# Designing a nanobody against molybdopterin synthase sulfur carrier subunit

The target is the molybdopterin synthase sulfur carrier subunit from Planctomycetaceae.

Target sequence: MNNTSTITIRLFATLREIVGQDQLTFLWHDGLTIAELKQTLLQTYPELEPQFKAIMMARNCSYCKEAQVLQPDDEIAFIPPVSGG

Starting nanobody, numbered sequentially along the chain: QVQLQESGGGLVQAGGSLRLSCAASEHLPNIATAGWFRQAPGKEREFVAAIRWSDGSTYYADSVKGRFTISRDNAKRTQYLQMSSLKPEDTAVYYCAASQFVIRSHKPERYVYWGQGTQVTVSS

Modelled complex:
């Protein structure tokens, strides 16, 4: 393990409640995309899957696509759908 | 293809010691948390120990605290579990595990990568 750079994942609303934390730390590697980050997150926290059907993604406070390549120290937010009521 | 491989299991008498090793494949992504779990016959897989790769912080189940030590060797891509003062209750298949996330709740589902397991048997 030669790379110690990280990605911070911010968790809001229902995601925070399910995980019990407001953020997670993931080790960055060259070529990491949001698609890979999302897949690994769901493998690690499978109880999040129902919330990810219409998830929105932001990188450093800007909406982004799954193909986005990540840089060290990026802050990623997964924003779940708003529930009525 | 095997991504984590345990070694060092075996038969040991109560009060004895054993050192387990777990080597990570070169193809495995960077690991943020490494850990050990164990499963005795008829029981659920339970957490034993974990180490946070970035700062070396360690975490232990209460049942092994003071007797087991988890460590790592970055150059060899290997984690170790030094087990001392072994008891018959420690008899189980021991699994190494890893996650790309820093893990605070050491449930098995938080670990994505798993070894095949190595048997540790402690005779009385």
């Amino acid at each position: 393990m030669n790379n110690t750079s990280t990605i911070t994942i911010r968790l809001f609303a229902t995601l925070r409640e399910i995980v019990g934390q407001d953020q997670l730390t993931f080790l960055w590697h060259d070529g990491l995309t949001i698609a890979e980050l999302k897949q690994t997150l769901l493998q690690t926290y499978p109880e999040l899957e129902p919330q990810f059907k219409a998830i929105m993604m932001a990188r450093n406070c800007s909406y982004c696509k799954e193909a986005q390549v990540l840089q060290p120290d990026d802050e990623i937010a997964f924003i779940p759908p708003v529930s009525g009521g | 293809q095997v991504q984590l491989q345990e070694s060092g299991g075996g038969l040991v008498q109560a009060g004895g010691s054993l050192r387990l090793s777990c080597a990570a494949s070169e193809h495995l992504p960077n690991i943020a948390t490494a850990g050990w779990f164990r499963q005795a016959p008829g029981k659920e897989r339970e957490f034993v120990a974990a180490i946070r790769w970035s700062d070396g912080s360690t975490y232990y189940a209460d049942s092994v605290k003071g007797r087991f030590t988890i460590s790592r060797d970055n150059a060899k891509r290997t984690q170790y579990l030094q087990m001392s003062s072994l008891k018959p209750e420690d008899t189980a298949v021991y699994y190494c595990a890893a996650s790309q996330f820093v893990i605070r709740s050491h449930k098995p589902e938080r670990y994505v990568y798993w070894g095949q397991g190595t048997q540790v048997t402690v005779s009385s």

All structures and binding effects here are computed, and only experiments could confirm them.

## CDR3 and CDR1 at the target surface

Is binding to the target preserved, improved, or reduced following I103L?

Prediction: Improved. In the binder's CDR3, Ile103 grazes the target's Thr44 and Tyr45, while leucine brushes only Tyr45. These contacts do not explain the gain, though moving the side chain's branch away from the backbone may suit the loop. This candidate becomes the parent, the design on which further edits are made.

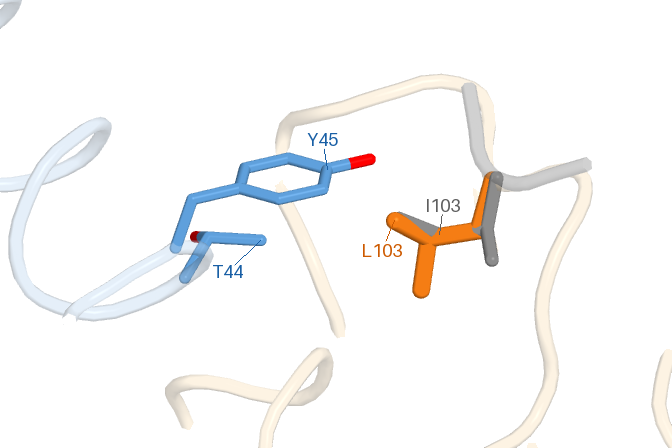
I103L beside the target's Thr44 and Tyr45, with the old side chain gray, the new one orange and target residues blue. Only one of the repeated predictions is pictured each time, with dashes for its possible hydrogen bonds; the text counts only contacts that most of the models share.

How does A32I alter the way the binder recognises the target?

Prediction: Recognition worsens sharply. Ala32 in CDR1 rests against the target's Leu27, whereas isoleucine only skims Thr6, Thr25 and Leu27. The binder's Arg104 gains a backbone hydrogen bond to the target's Gln21, but its Gln100 loses the backbone pairing with Leu27. The extra bulk probably pushes the binder out of line with this target strand. The parent stays.

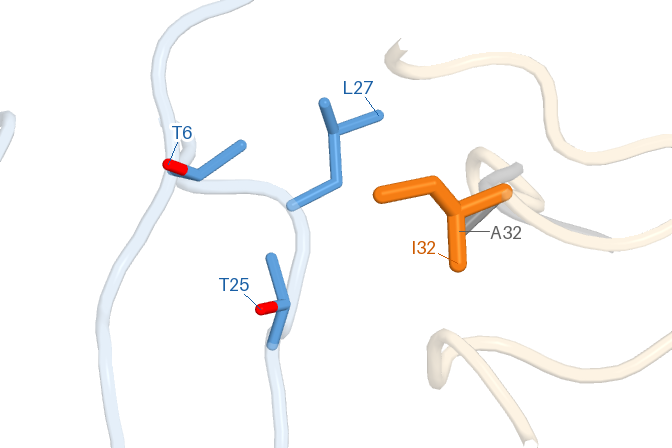
A32I with the target's Thr6, Thr25 and Leu27.

Can the N30L candidate out-bind the parent?

Prediction: No, it falls far short. Leucine at this CDR1 position lies against the target's Leu27, as Asn30 does, but the backbone hydrogen bond between the binder's Gln100 and Leu27 disappears. A greasy side chain looks like a natural partner for Leu27, yet here it seems to disturb the backbone pairing nearby. The edit is dropped.

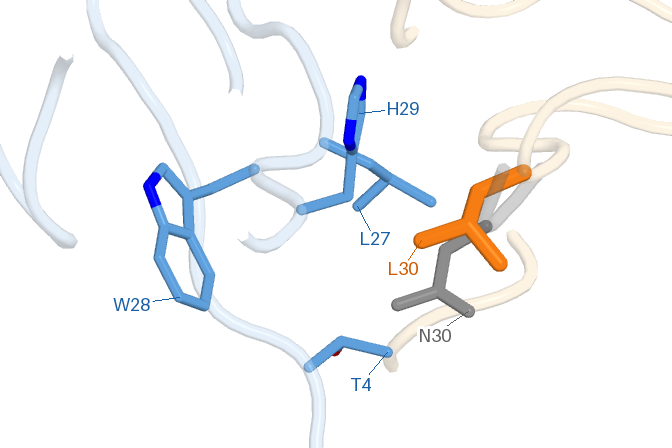
N30L near the target's Thr4, Leu27, Trp28 and His29.

Does F101Y improve binding to the target?

Prediction: No, it is roughly neutral. Phe101 in CDR3 sits in a largely hydrophobic pocket between the target's strands (Ile9, Leu24, Phe26) and a helix (Thr40, Leu41, Thr44). Tyrosine keeps that packing and adds hydrogen bonds to Thr40 and the backbone of Leu37 and Leu41. The cost of taking a hydroxyl out of water may cancel what those bonds offer. The parent keeps phenylalanine.

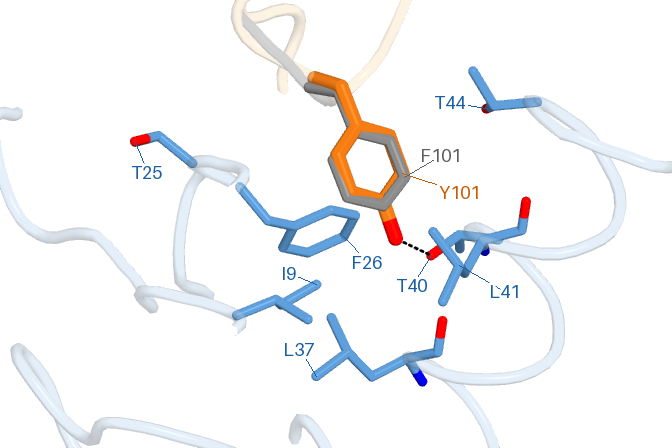
F101Y among the target's Ile9, Phe26, Leu37, Thr40, Leu41 and Thr44.

Could R104Y weaken the interaction with the target?

Prediction: Unlikely; it should strengthen it. Arg104 in CDR3 leans on the target's Gln21, while tyrosine finds no lasting partner on the target. The benefit is therefore not explained by direct contact, and may come from the way the ring shapes the loop. The new parent carries I103L and R104Y.

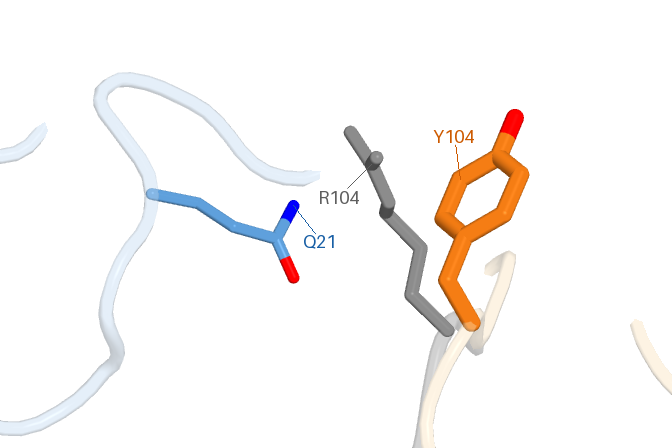
R104Y and the target's Gln21.

## CDR1, CDR2 and the edge of CDR3

Is there any binding penalty from A32G?

Prediction: Yes, a penalty. Without the alanine methyl group, position 32 hardly reaches the target's Leu27. Trp53 in the binder's CDR2 also loses its packing against the target's Thr4 and Leu27. In this parent, the methyl seems to fill a small space and help seat its neighbour, so Ala32 stays.

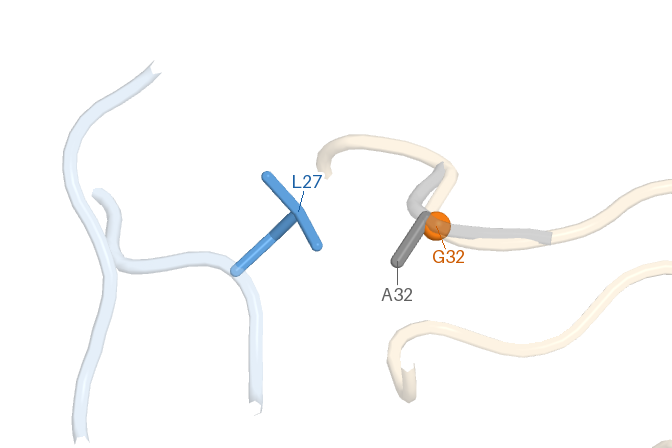
A32G beside the target's Leu27.

Is binding preserved, improved, or reduced when N30S, A32G and R52Y are made together?

Prediction: Reduced. In this parent, Asn30 touches the target's Leu27 and hydrogen-bonds to the backbone of Trp28. Serine keeps the touch but bonds to the backbone of Leu27 instead. Gly32 again has little hold on Leu27, and position 52 in CDR2 makes no lasting target contact as either residue. The binder's Trp53 slips off the target's Asn2 and Thr4. The loss cannot be assigned to one edit, and the set is discarded.

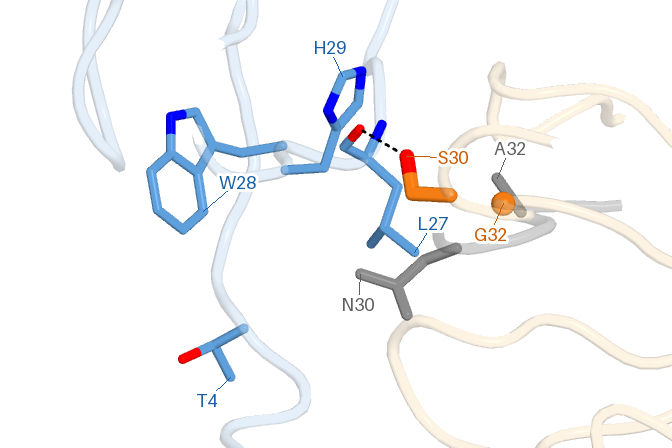
N30S and A32G with the target's Thr4, Leu27, Trp28 and His29.

How does Y104K change the binder's recognition of the target?

Prediction: Recognition worsens. Lysine brushes the target's Gln21, which Tyr104 does not steadily contact, while the binder's Trp53 loses the target's Asn2 and Leu27. Both arginine and lysine now trail tyrosine here, suggesting that a long, positively charged side chain suits this spot less well than a ring. Tyr104 is retained.

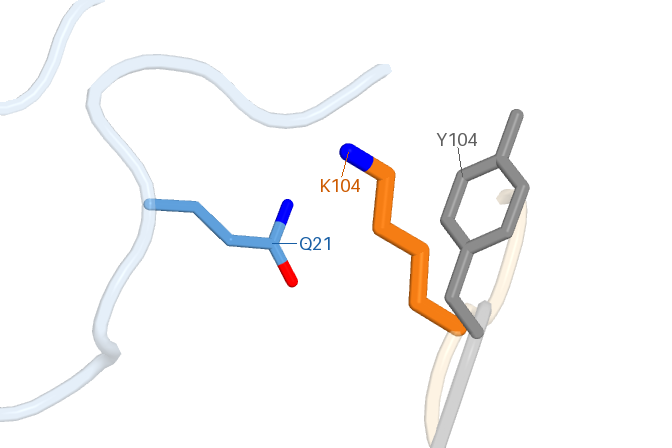
Y104K and the target's Gln21.

Can a candidate with R52Y alone out-bind the parent?

Prediction: No, it falls short. Neither arginine nor tyrosine at position 52 holds on to the target, but the neighbouring Trp53 loses its contact with the target's Asn2. The effect is presumably indirect, perhaps through the shape of CDR2. The parent keeps Arg52.

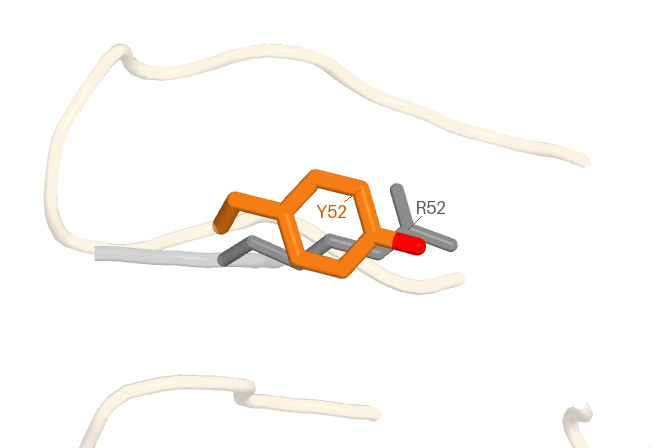
R52Y, with no target residue close enough to be drawn.

Does W53T improve binding to the target?

Prediction: No, it makes binding worse. The broad ring of the binder's Trp53 covers the target's Asn2, Thr4 and Leu27, whereas threonine only just reaches the last two. The binder's Asn30 also stops packing against Leu27. Threonine is probably too small to cover this patch, and tryptophan stays.

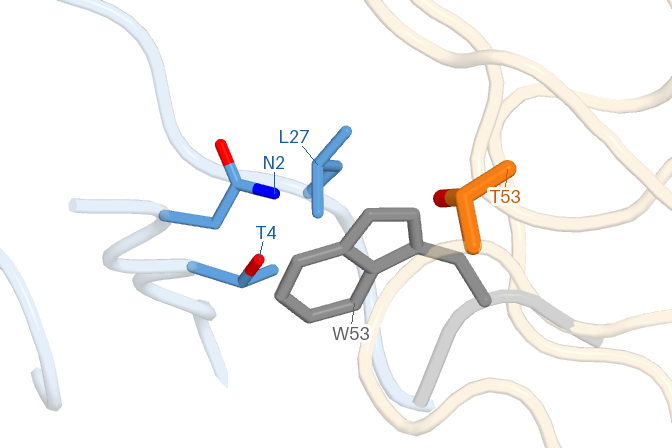
W53T with the target's Asn2, Thr4 and Leu27.

## CDR3 along the target's strands and helix

Could S54Q, Q100F and F101D together weaken the interaction?

Prediction: Yes, they likely weaken it greatly. In the parent, Ser54 in CDR2 has no lasting target contact, Gln100 lies on the target's Phe26 and pairs with the backbone of Leu27, and Phe101 fills the pocket. The candidate cannot be placed reliably on the target, so its contacts are unknown. A charged aspartate in a hydrophobic pocket is a plausible cause, but the edits are not separated. None is kept.

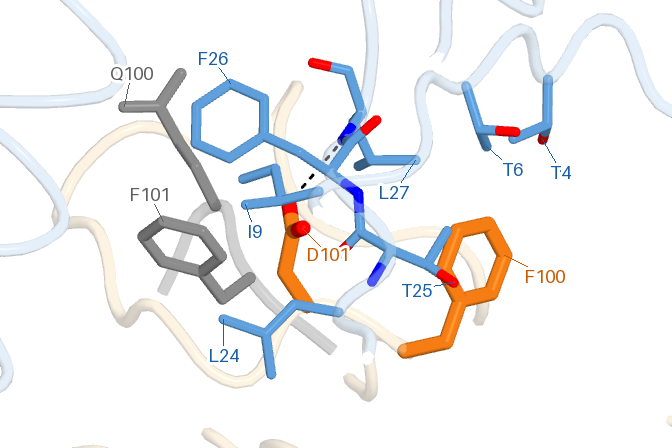
Q100F and F101D with the target's Ile9, Leu24, Thr25, Phe26 and Leu27.

Does R110L carry any binding penalty?

Prediction: Yes, a heavy one. Arg110 in CDR3 forms a salt bridge with the target's Glu47, hydrogen-bonds to the backbone of Thr44, and lies against Thr44 and Tyr45. With leucine, no dependable bound arrangement emerges. Leucine has neither the charge nor the side-chain hydrogen-bond donors, which suggests that these polar links anchor this end of the interface. Arg110 remains.

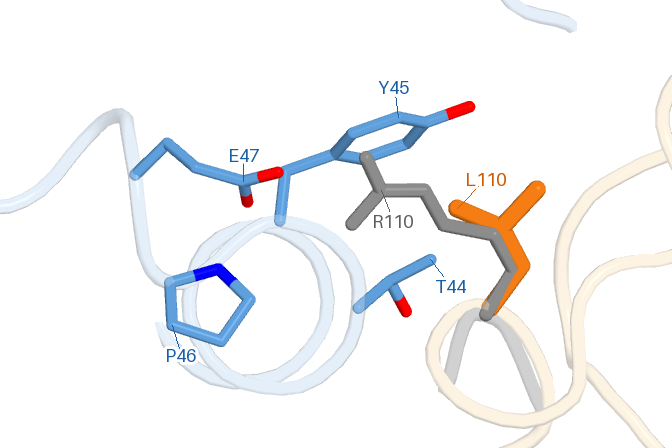
R110L laid onto the parent's pose, with the target's Thr44, Tyr45, Pro46 and Glu47.

Is binding preserved, improved, or reduced following R52Y, F101L and Y104K together?

Prediction: Reduced. Leu101 still meets the target's Leu24, Phe26, Thr40 and Thr44, but no longer reaches Ile9 or Leu41. Tyr52 stays clear of the target, and Lys104 settles against its Gln21. The binder's Gln100 gains a hydrogen bond to the target's Glu36, while Trp53 loses Asn2. R52Y and Y104K are each unfavourable alone, so the less complete filling of the pocket cannot be singled out. The parent is unchanged.

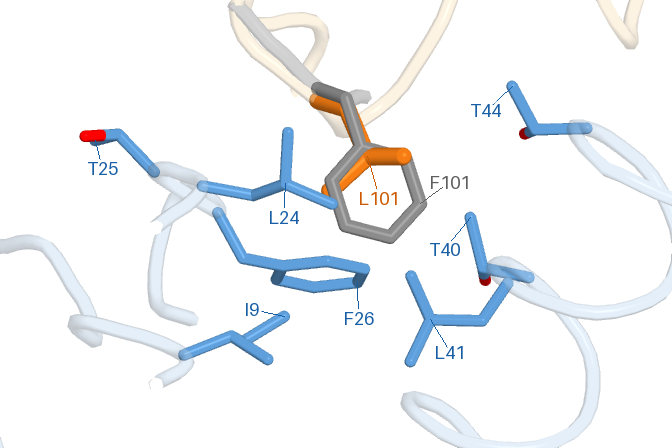
F101L among the target's Ile9, Leu24, Phe26, Thr40, Leu41 and Thr44.

How does Q100N affect the way the binder recognises the target?

Prediction: Recognition worsens. Asparagine, one methylene shorter than glutamine, keeps the backbone pairing with the target's Leu27 and the packing on Phe26, and it also meets Thr40. The only contact lost is farther away, between the binder's Trp53 and the target's Asn2. The local contacts offer no clear explanation. Gln100 stays.

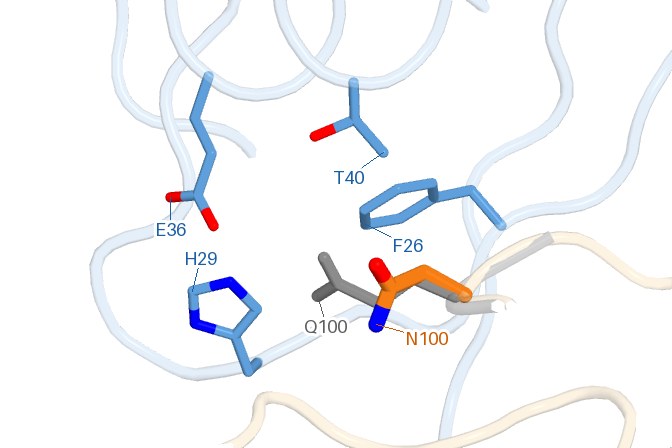
Q100N with the target's Phe26, His29, Glu36 and Thr40.

Can F101Y, made on the parent that now carries Tyr104, out-bind that parent?

Prediction: No, it falls far short. Phe101 fits between the target's strands and helix, but the tyrosine candidate has no trustworthy placement. The same edit is about neutral when position 104 is arginine, so tolerance for the hydroxyl seems to depend on the rest of the loop. The contacts do not show why. Phenylalanine is kept.

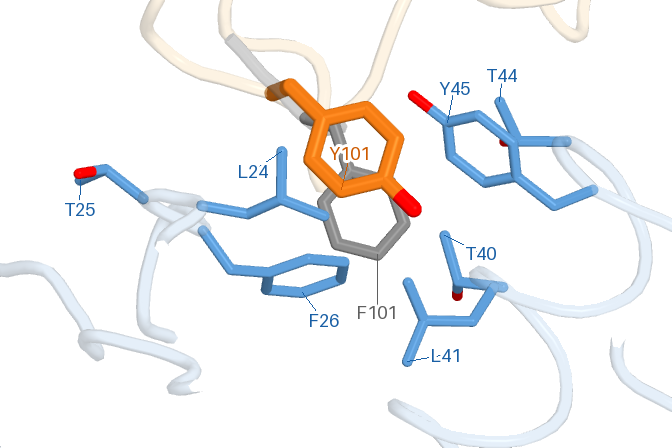
F101Y with the target's Leu24, Phe26, Thr40, Leu41, Thr44 and Tyr45.

## CDR1 and CDR2 around the target's Leu27

Do N30S, A32G and S54I together improve binding to the target?

Prediction: Yes. Ser30 trades asparagine's hydrogen bond to the backbone of the target's Trp28 for one to the backbone of Leu27, and it nestles against both Leu27 and His29. Gly32 only grazes Leu27. Ile54 lightly touches the target's Thr4, Thr6 and Thr25, where serine has no steady contact, and the binder's Trp53 loses Asn2.

The same CDR1 pair is unfavourable alongside R52Y, as is A32G alone, so the gain can be credited only to the combination. Smaller CDR1 side chains may let the binder settle closer while isoleucine reaches the target's strands. All three edits enter the parent.

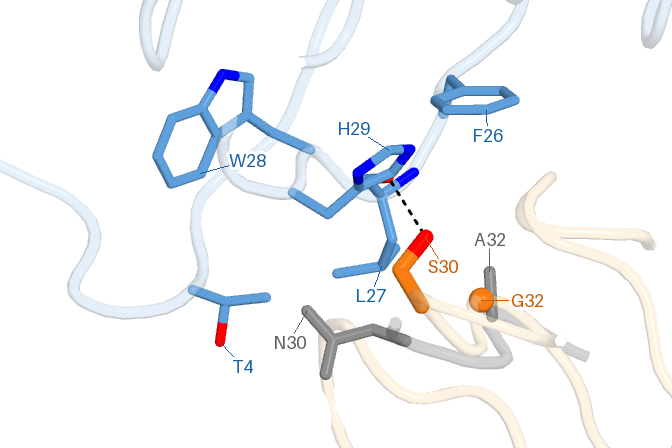
N30S and A32G with the target's Thr4, Phe26, Leu27, Trp28 and His29.

Could G32F weaken the interaction with the target?

Prediction: Yes, it likely weakens it severely. The binder's Gly32 makes only glancing contact with the target's Leu27, and with phenylalanine no reliable complex is found. Taken with the result for isoleucine, this suggests there is little room at position 32. Glycine stays.

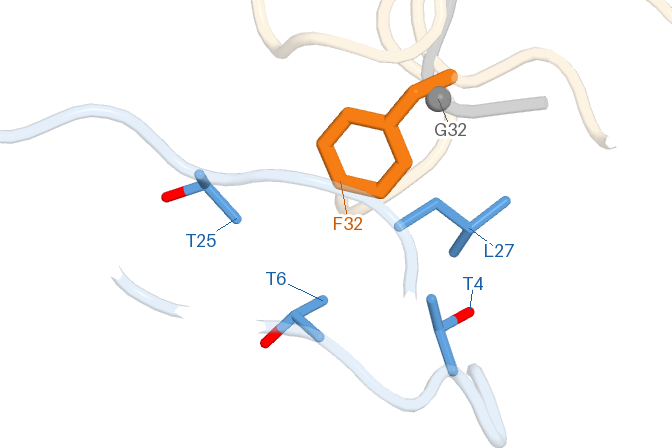
G32F near the target's Thr4, Thr6, Thr25 and Leu27.

Is there any binding penalty from S30M?

Prediction: Yes, a large one. Methionine still lies against the target's Leu27, but it gives up serine's hydrogen bond to that residue's backbone and its contact with His29. The binder's Pro29 loses His29 as well. Leucine also fares badly here, so position 30 appears to suit a compact polar side chain that can bond to the target's backbone. Ser30 is retained.

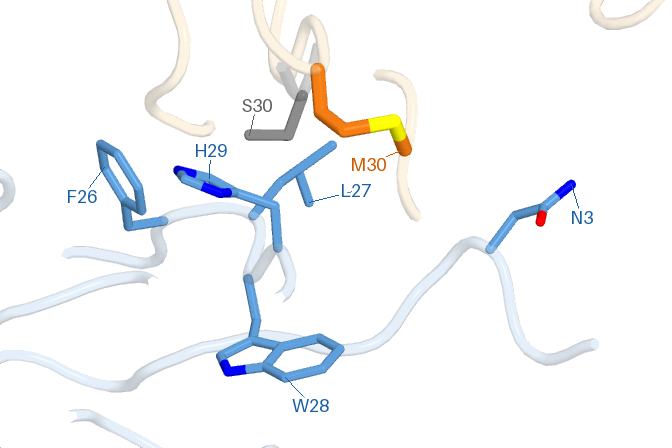
S30M with the target's Asn3, Phe26, Leu27, Trp28 and His29.

## What the target wants from a binder

The best design carries N30S, A32G, S54I, I103L and R104Y. It is predicted to bind far better than the starting nanobody, with a confidently modelled interface.

Final sequence: QVQLQESGGGLVQAGGSLRLSCAASEHLPSIGTAGWFRQAPGKEREFVAAIRWIDGSTYYADSVKGRFTISRDNAKRTQYLQMSSLKPEDTAVYYCAASQFVLYSHKPERYVYWGQGTQVTVSS

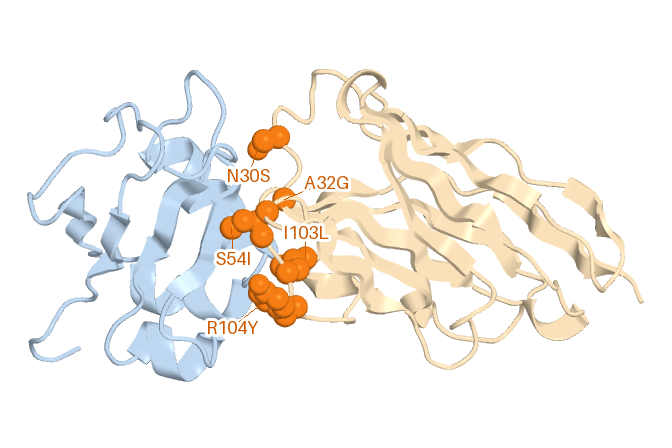
The final complex, with the target pale blue, the binder pale orange and side chains that differ from the start shown as orange spheres.

The predictions favor a CDR3 that pairs with the target's strand, backbone to backbone, through Gln100 to the target's Leu27 and Val102 to its Thr25. Between those binder residues, phenylalanine at 101 is the most dependable choice for the pocket lined by the target's Ile9, Leu24, Phe26, Thr40, Leu41 and Thr44. Along the helix, the binder's Val112 rests on Gln43 and Thr44, and arginine at 110 supplies the reach and charge to engage Glu47 and the backbone of Thr44.

In CDR1, the predictions favor a small polar residue at 30, next to Pro29, to meet the target's Leu27 and His29. Position 32 should be alanine or glycine, with glycine favored only in company with Ser30 and Ile54. Arg52, Leu103 and Tyr104 are preferred despite little or no direct contact. Tryptophan at 53 does better than threonine in an earlier parent, though it is not among the final design's main contacts.

The changes to avoid, by these predictions, are large hydrophobic side chains at binder positions 30 and 32, shortening Gln100, adding a hydroxyl at 101 alongside Tyr104, a positive charge at 104, and replacing Arg110 with a nonpolar residue.